Client: The target is a SiaC family regulatory phosphoprotein domain-containing protein from the Bacteroidota/Chlorobiota group.

Target sequence: MEDLIIRGEKKTYFTPDVNFSASTGICTISGESYQEETFEFFNRLIAWLEEYIVKIRKPIEMNYKLTYFNTSSARAIQEMVIMLKKYKDQGGNVTINWYYVDEEDSTYEEAEDMQAQVGIRFNMIKMEGND

Starting nanobody, numbered sequentially: QVQLVESGGGSVQAGGSLRLSCVASGDTLFLRIMGWFRQAPGKEREGVAALLINLGITYYADSVKGRFTVSLDNAKNTVYLQMNSLKPEDTALYYCAADRAVPTDQLDPKNYDYWGQGTQVTVSA

Predicted structure:
Amino acid sequence: MEDLIIRGEKKTYFTPDVNFSASTGICTISGESYQEETFEFFNRLIAWLEEYIVKIRKPIEMNYKLTYFNTSSARAIQEMVIMLKKYKDQGGNVTINWYYVDEEDSTYEEAEDMQAQVGIRFNMIKMEGND
Amino acid sequence: QVQLVESGGGSVQAGGSLRLSCVASGDTLFLRIMGWFRQAPGKEREGVAALLINLGITYYADSVKGRFTVSLDNAKNTVYLQMNSLKPEDTALYYCAADRAVPTDQLDPKNYDYWGQGTQVTVSA
Repeated sequence: MEDLIIRGEKKTYFTPDVNFSASTGICTISGESYQEETFEFFNRLIAWLEEYIVKIRKPIEMNYKLTYFNTSSARAIQEMVIMLKKYKDQGGNVTINWYYVDEEDSTYEEAEDMQAQVGIRFNMIKMEGND
Repeated sequence: QVQLVESGGGSVQAGGSLRLSCVASGDTLFLRIMGWFRQAPGKEREGVAALLINLGITYYADSVKGRFTVSLDNAKNTVYLQMNSLKPEDTALYYCAADRAVPTDQLDPKNYDYWGQGTQVTVSA
């Protein structure tokens, strides 16, 4: 299977940058997600993860480096996390890294809520910004 | 909230055919797999067939390979189980199931979150 590489758009709407590596299992989604047609975009990511789990079955490291995302994006990200949890529960090796700037950011709170709702822990990683 | 409704069960003589249908409704956009399971009286529920919605890959129990076919009609959110060359041993309550992730074992009922009420299939000798 091929890598999934998507360059984010910043026109009428914002889509994140995506780099999912089939050879390493290192997957990164970064930037902002503010769009109306969220399902079409995130279904590509979820479908890629599905294929990796079915055909490759190696370790997955998922890196969320999102600075903002709307409610529909949050729902789609939660579906990705559910898929990763089920993979881990069934013997898969899964690491989820969630990068944040400030604990008061909505993305930090969304990550805490997803961990509780889905029942899987993330590595919460504070990004070092300018002090 | 996914609702699954099975139909198409009934009684048939050995060697006959039946086609089961399962209509999914509600929050179906993130479903990844749909499957068919069966339970005979006094036995554990067992996997029969499953289909990955996006990849189109199918899985079958050894006991039904070559006789049963699972298929999907995306336009109708409907999964079918075509059962040919039916045997008395196929008599069971047949359940449709679905999940939002692809399990390691696609025929293990423990890996599915959504279930229908079941439809009876009876195969007489």

Consultant: All the structures and binding effects here are computed predictions, not measurements.

Client: Is binding preserved, improved or reduced following A101F, in CDR3?

Consultant: Greatly reduced, the prediction says. The binder's Ala101 sits against the target's Met83 and Lys86, and with phenylalanine there, the nanobody cannot be placed reliably. The likely reading is that a methyl group fits this spot and a ring does not.

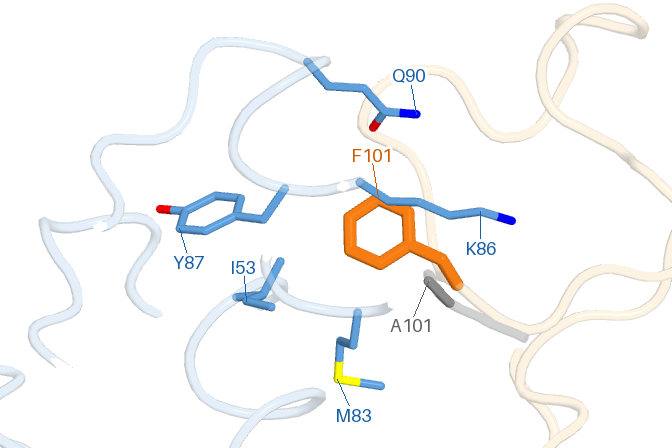
A101F near the target's Ile53, Met83, Lys86, Tyr87 and Gln90, with the old side chain gray, the new one orange and target residues blue. In every panel, a dashed line is a polar contact in that particular model; only those that persist from model to model count as bonds in the text.

Client: Could L52F, in CDR2, boost binding?

Consultant: No, predicted binding stays about level. Either side chain rests on the target's Val54, so one hydrophobic contact seems to replace another. The binder's Val102 trades Val54 for Ile53 and Met83, and its Arg100 settles against Glu79, with no net benefit. We keep Leu52.

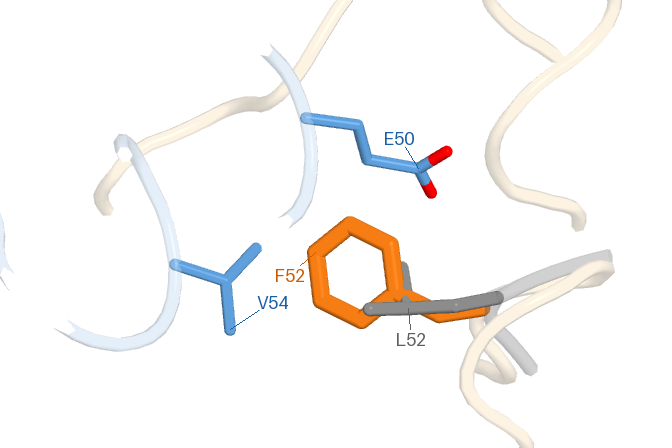
L52F with the target's Glu50 and Val54.

Client: Would F30D, in CDR1, hurt the binder's grip?

Consultant: Yes, it is expected to weaken it severely. The binder's Phe30 nestles among the target's Phe39, Ile46, Arg75, Ala76 and Glu79, and the mutant has no dependable binding arrangement. Aspartate probably fails to fill that partly hydrophobic site, while bringing a negative charge near Glu79.

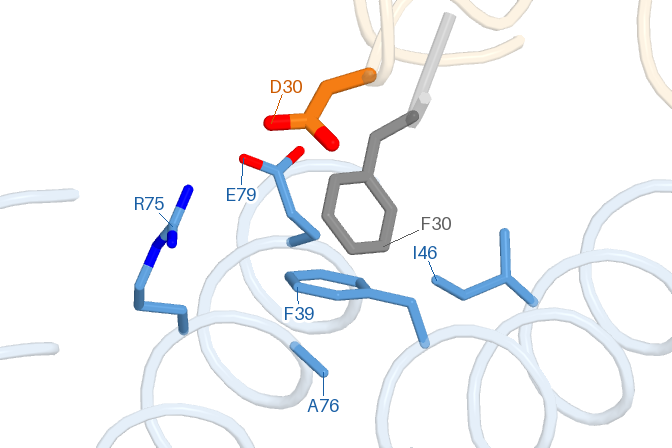
F30D among the target's Phe39, Ile46, Arg75, Ala76 and Glu79.

Client: Say what L55G, in CDR2, does to the interaction.

Consultant: It loosens the modelled interaction. The binder's Leu55 lies across the target's Glu50, Glu51 and Val54, whereas glycine makes no lasting contact. The binder's Leu52 also leaves Val54, and its Asn111 loses a hydrogen bond to Gln90. Leucine appears to supply useful cover for this stretch of helix.

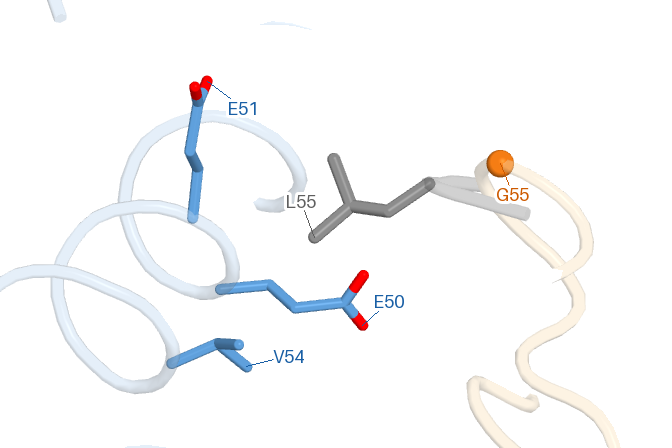
L55G with the target's Glu50, Glu51 and Val54.

Client: Categorise V102N, in CDR3: affinity-enhancing, affinity-reducing or affinity-neutral.

Consultant: Strongly affinity-reducing, as computed. The binder's Val102 presses on the target's Glu50 and Val54, and asparagine leaves the complex without a trustworthy model. The two are similar in size, so polarity is the likelier problem: burying an amide is costly unless it finds hydrogen-bond partners.

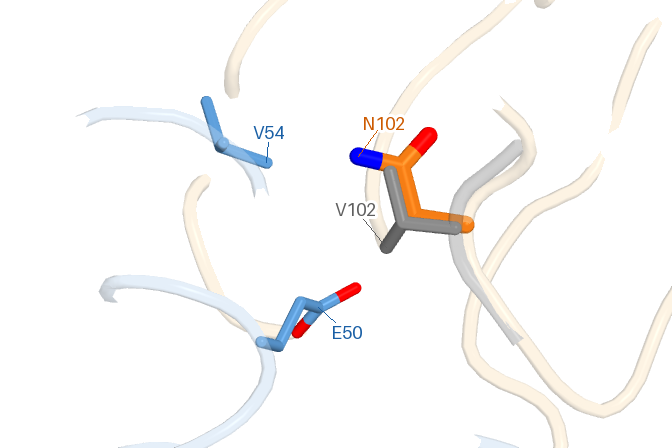
V102N with the target's Glu50 and Val54.

Client: Hypothetically, would P103Q, in CDR3, make the binder worse or better?

Consultant: Better, by prediction. The binder's Pro103 only grazes the target's Gln90, while glutamine hydrogen-bonds to it. The binder's Val102 also gains contact with Ile53, although its Thr104 loses a hydrogen bond to Arg57. Reaching Gln90 may be the benefit, and removing proline may also let the loop resettle. This mutant becomes the running best.

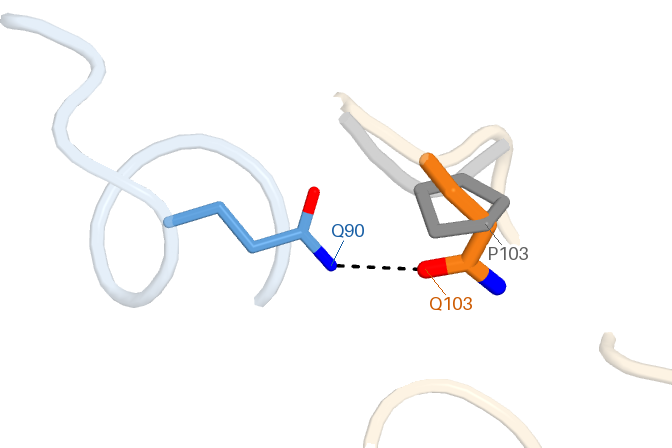
P103Q with the target's Gln90.

Client: On that running best, does L55I preserve, improve or reduce binding?

Consultant: It reduces predicted binding. Isoleucine keeps leucine's contacts with the target's Glu50 and Glu51 but misses Val54, and a new hydrogen bond from the binder's Asn54 to the target's Asn43 does not compensate. Isoleucine branches closer to the backbone, so shape seems to matter as well as hydrophobicity.

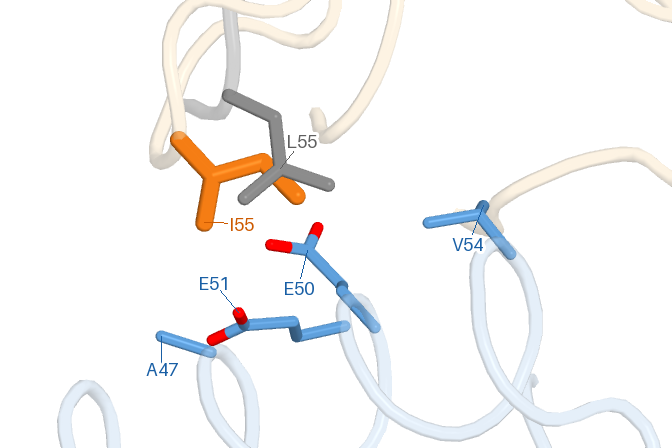
L55I with the target's Ala47, Glu50, Glu51 and Val54.

Client: Could R100Y, in CDR3, strengthen binding?

Consultant: No, it is predicted to reduce it. The binder's Arg100 forms a salt bridge with the target's Glu79, and tyrosine merely leans on that residue. The binder's Gln103 picks up contact with Lys86, to no avail. The lost charge pair or the ring's bulk could be responsible; this mutant cannot separate them.

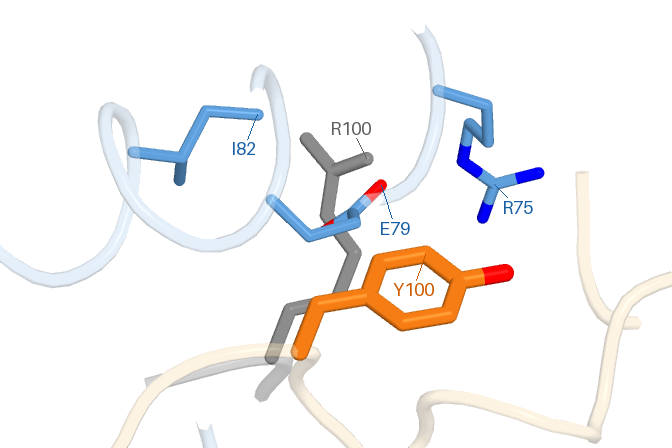
R100Y with the target's Arg75, Glu79 and Ile82.

Client: Would L55R hurt the grip?

Consultant: Yes, badly, according to the prediction. Of leucine's partners on the target, arginine keeps only Glu51, and it brings its positive charge close to the target's Lys55. The binder's Gln103 gains Lys86, but its Arg32, Leu52 and Val102 lose Met83, Val54 and Ile53 respectively. Lost packing is a plausible cause, perhaps aggravated by repulsion.

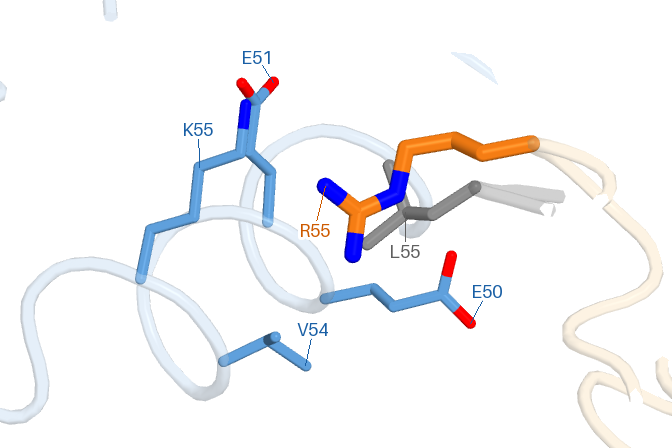
L55R with the target's Glu50, Glu51, Val54 and Lys55.

Client: What does R100V do to the interaction?

Consultant: Nothing notable; the computed interaction holds. Valine gives up the salt bridge and just brushes the target's Glu79, Ile82 and Met83. So the bridge looks dispensable, and tyrosine's setback more probably reflects its bulk or shape. Without a gain, Arg100 stays.

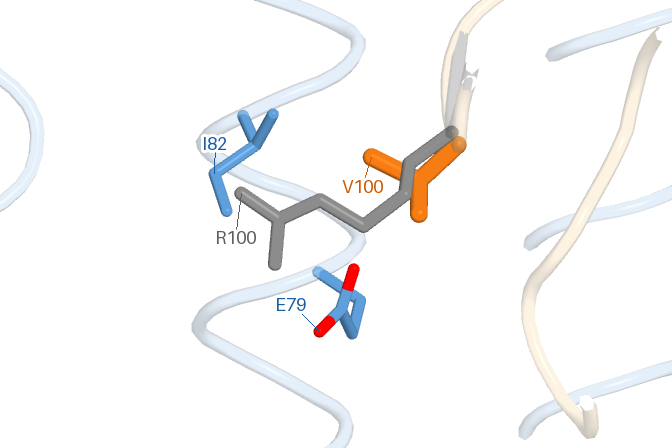
R100V with the target's Glu79 and Ile82.

Client: Is L52I affinity-enhancing, affinity-reducing or affinity-neutral?

Consultant: Affinity-neutral in the prediction. Isoleucine touches the target's Val54 just as leucine does. Elsewhere, the binder's Thr104 gains Tyr87 and its Phe30 loses Ile46. Position 52 seems tolerant of different hydrophobic shapes, and we keep leucine.

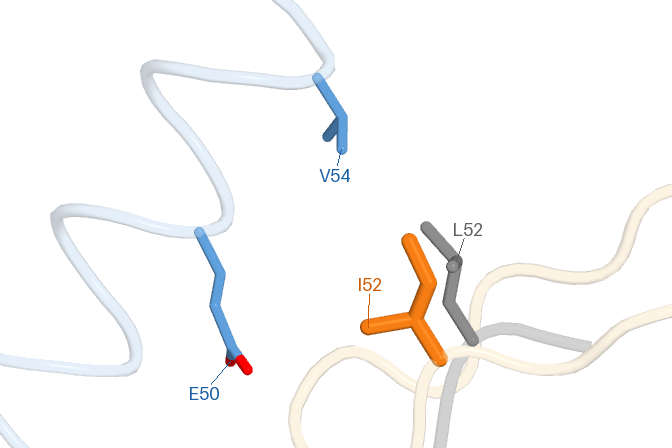
L52I with the target's Glu50 and Val54.

Client: Would L29F, in CDR1, make the binder worse or better?

Consultant: Better, as modelled. The binder's Leu29 contacts only the target's Phe39, while phenylalanine keeps that partner and extends to Asn43. The broader ring probably covers more of the helix surface and suits an aromatic neighbour. L29F joins P103Q in the running best.

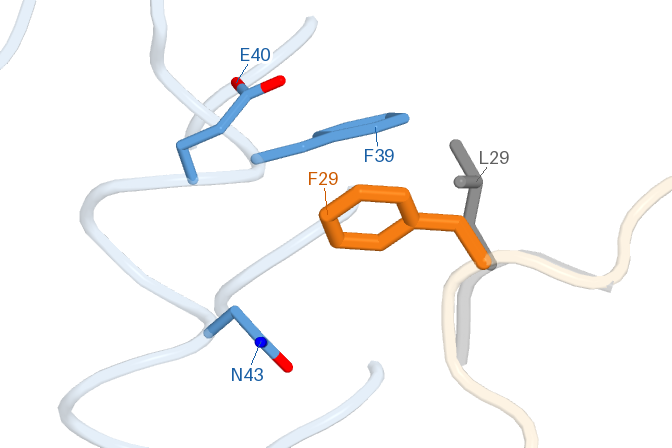
L29F with the target's Phe39, Glu40 and Asn43.

Client: Is binding preserved, improved or reduced following Q103F?

Consultant: Improved, the prediction indicates. Glutamine's hydrogen bond to the target's Gln90 gives way to a ring lying against that residue. The binder's Thr104 regains its hydrogen bond to Arg57, while giving up its packing and one hydrogen bond with Gln90. Since glutamine and phenylalanine both outdo proline, real contact with Gln90 seems to count more than hydrogen bonding in particular. The running best now carries Phe29 and Phe103.

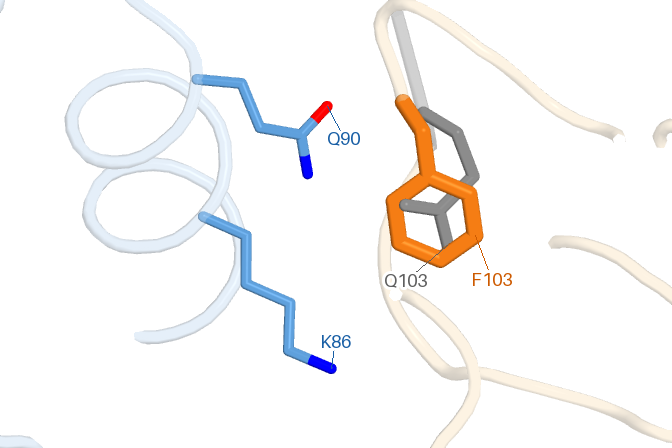
Q103F with the target's Lys86 and Gln90.

Client: Could L55R boost binding in this background?

Consultant: No, predicted binding again falls sharply. Arginine now forms a salt bridge with the target's Glu51, but still lacks leucine's contacts with Glu50 and Val54. The binder's Thr104 engages Arg57 more closely, yet its Phe29, Arg32 and Arg100 lose packing against Glu40, Glu50 and Ile82 respectively, and Arg100 nears the like-charged Arg75. Every replacement for Leu55 misses Val54, which suggests a contact that a charge pair cannot replace.

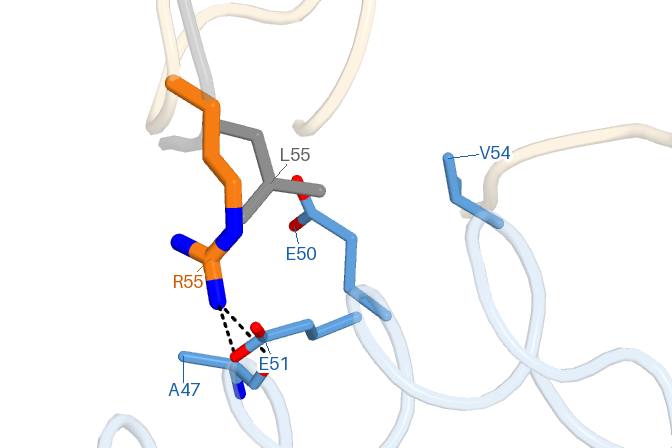
L55R with the target's Ala47, Glu50, Glu51 and Val54.

Client: Would Y59M, in CDR2, hurt the binder's grip?

Consultant: Yes, it is expected to weaken it. The binder's Tyr59 only skims the target's Val54, and methionine makes no persistent contact. Farther away, the binder's Arg100 leaves Ile82 and approaches Arg75, while its Asn111 gains a backbone hydrogen bond to Lys86. These contacts do not clearly explain the loss. Tyr59 stays.

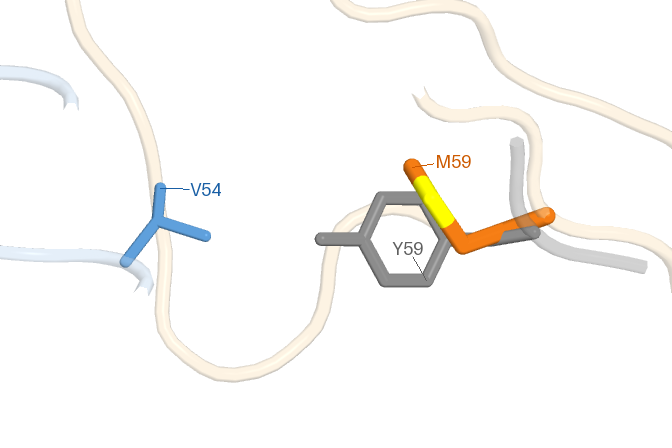
Y59M with the target's Val54.

Client: Which design comes out best overall?

Consultant: The one with L29F+P103F relative to the start, reaching Phe103 by way of glutamine. It is predicted to bind far better than the starting nanobody, and its interface is modelled with confidence.

Final sequence: QVQLVESGGGSVQAGGSLRLSCVASGDTFFLRIMGWFRQAPGKEREGVAALLINLGITYYADSVKGRFTVSLDNAKNTVYLQMNSLKPEDTALYYCAADRAVFTDQLDPKNYDYWGQGTQVTVSA

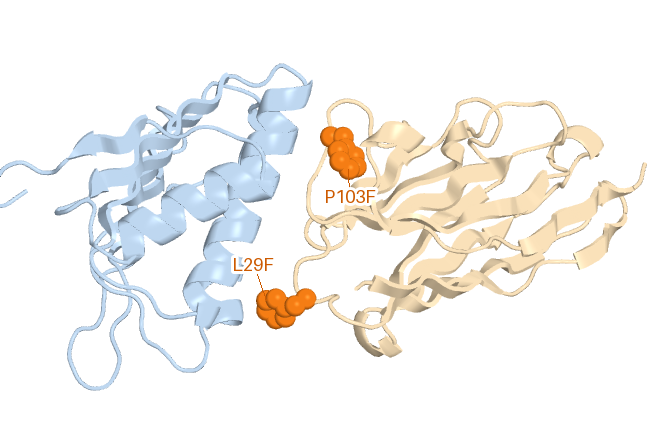
The final complex, with the target pale blue, the binder pale orange and the side chains that differ from the start as orange spheres.

Client: What does this target want from a binder?

Consultant: The predictions favor close, largely hydrophobic packing on its helices. On the binder, that means Phe30 in the site around the target's Phe39 and Ile46, a small Ala101 against Lys86, a nonpolar Val102 against Glu50, Ile53 and Val54, and specifically leucine at 55 to reach Val54. Aromatic rings are favored at 29, over Phe39, Glu40 and Asn43, and at 103, against Gln90.

Salt bridges join the binder's Asp27 to Arg75, its Arg32 to Glu50, and its Asp99 and Asp113 to Lys86, though no mutant tests their worth. Binder position 52 accepts leucine, isoleucine or phenylalanine, and position 100 accepts arginine or valine.

The predictions argue against aspartate at 30, a bulky ring at 100 or 101, asparagine at 102, methionine at 59, and glycine, isoleucine or especially arginine at 55, even with glutamates close by.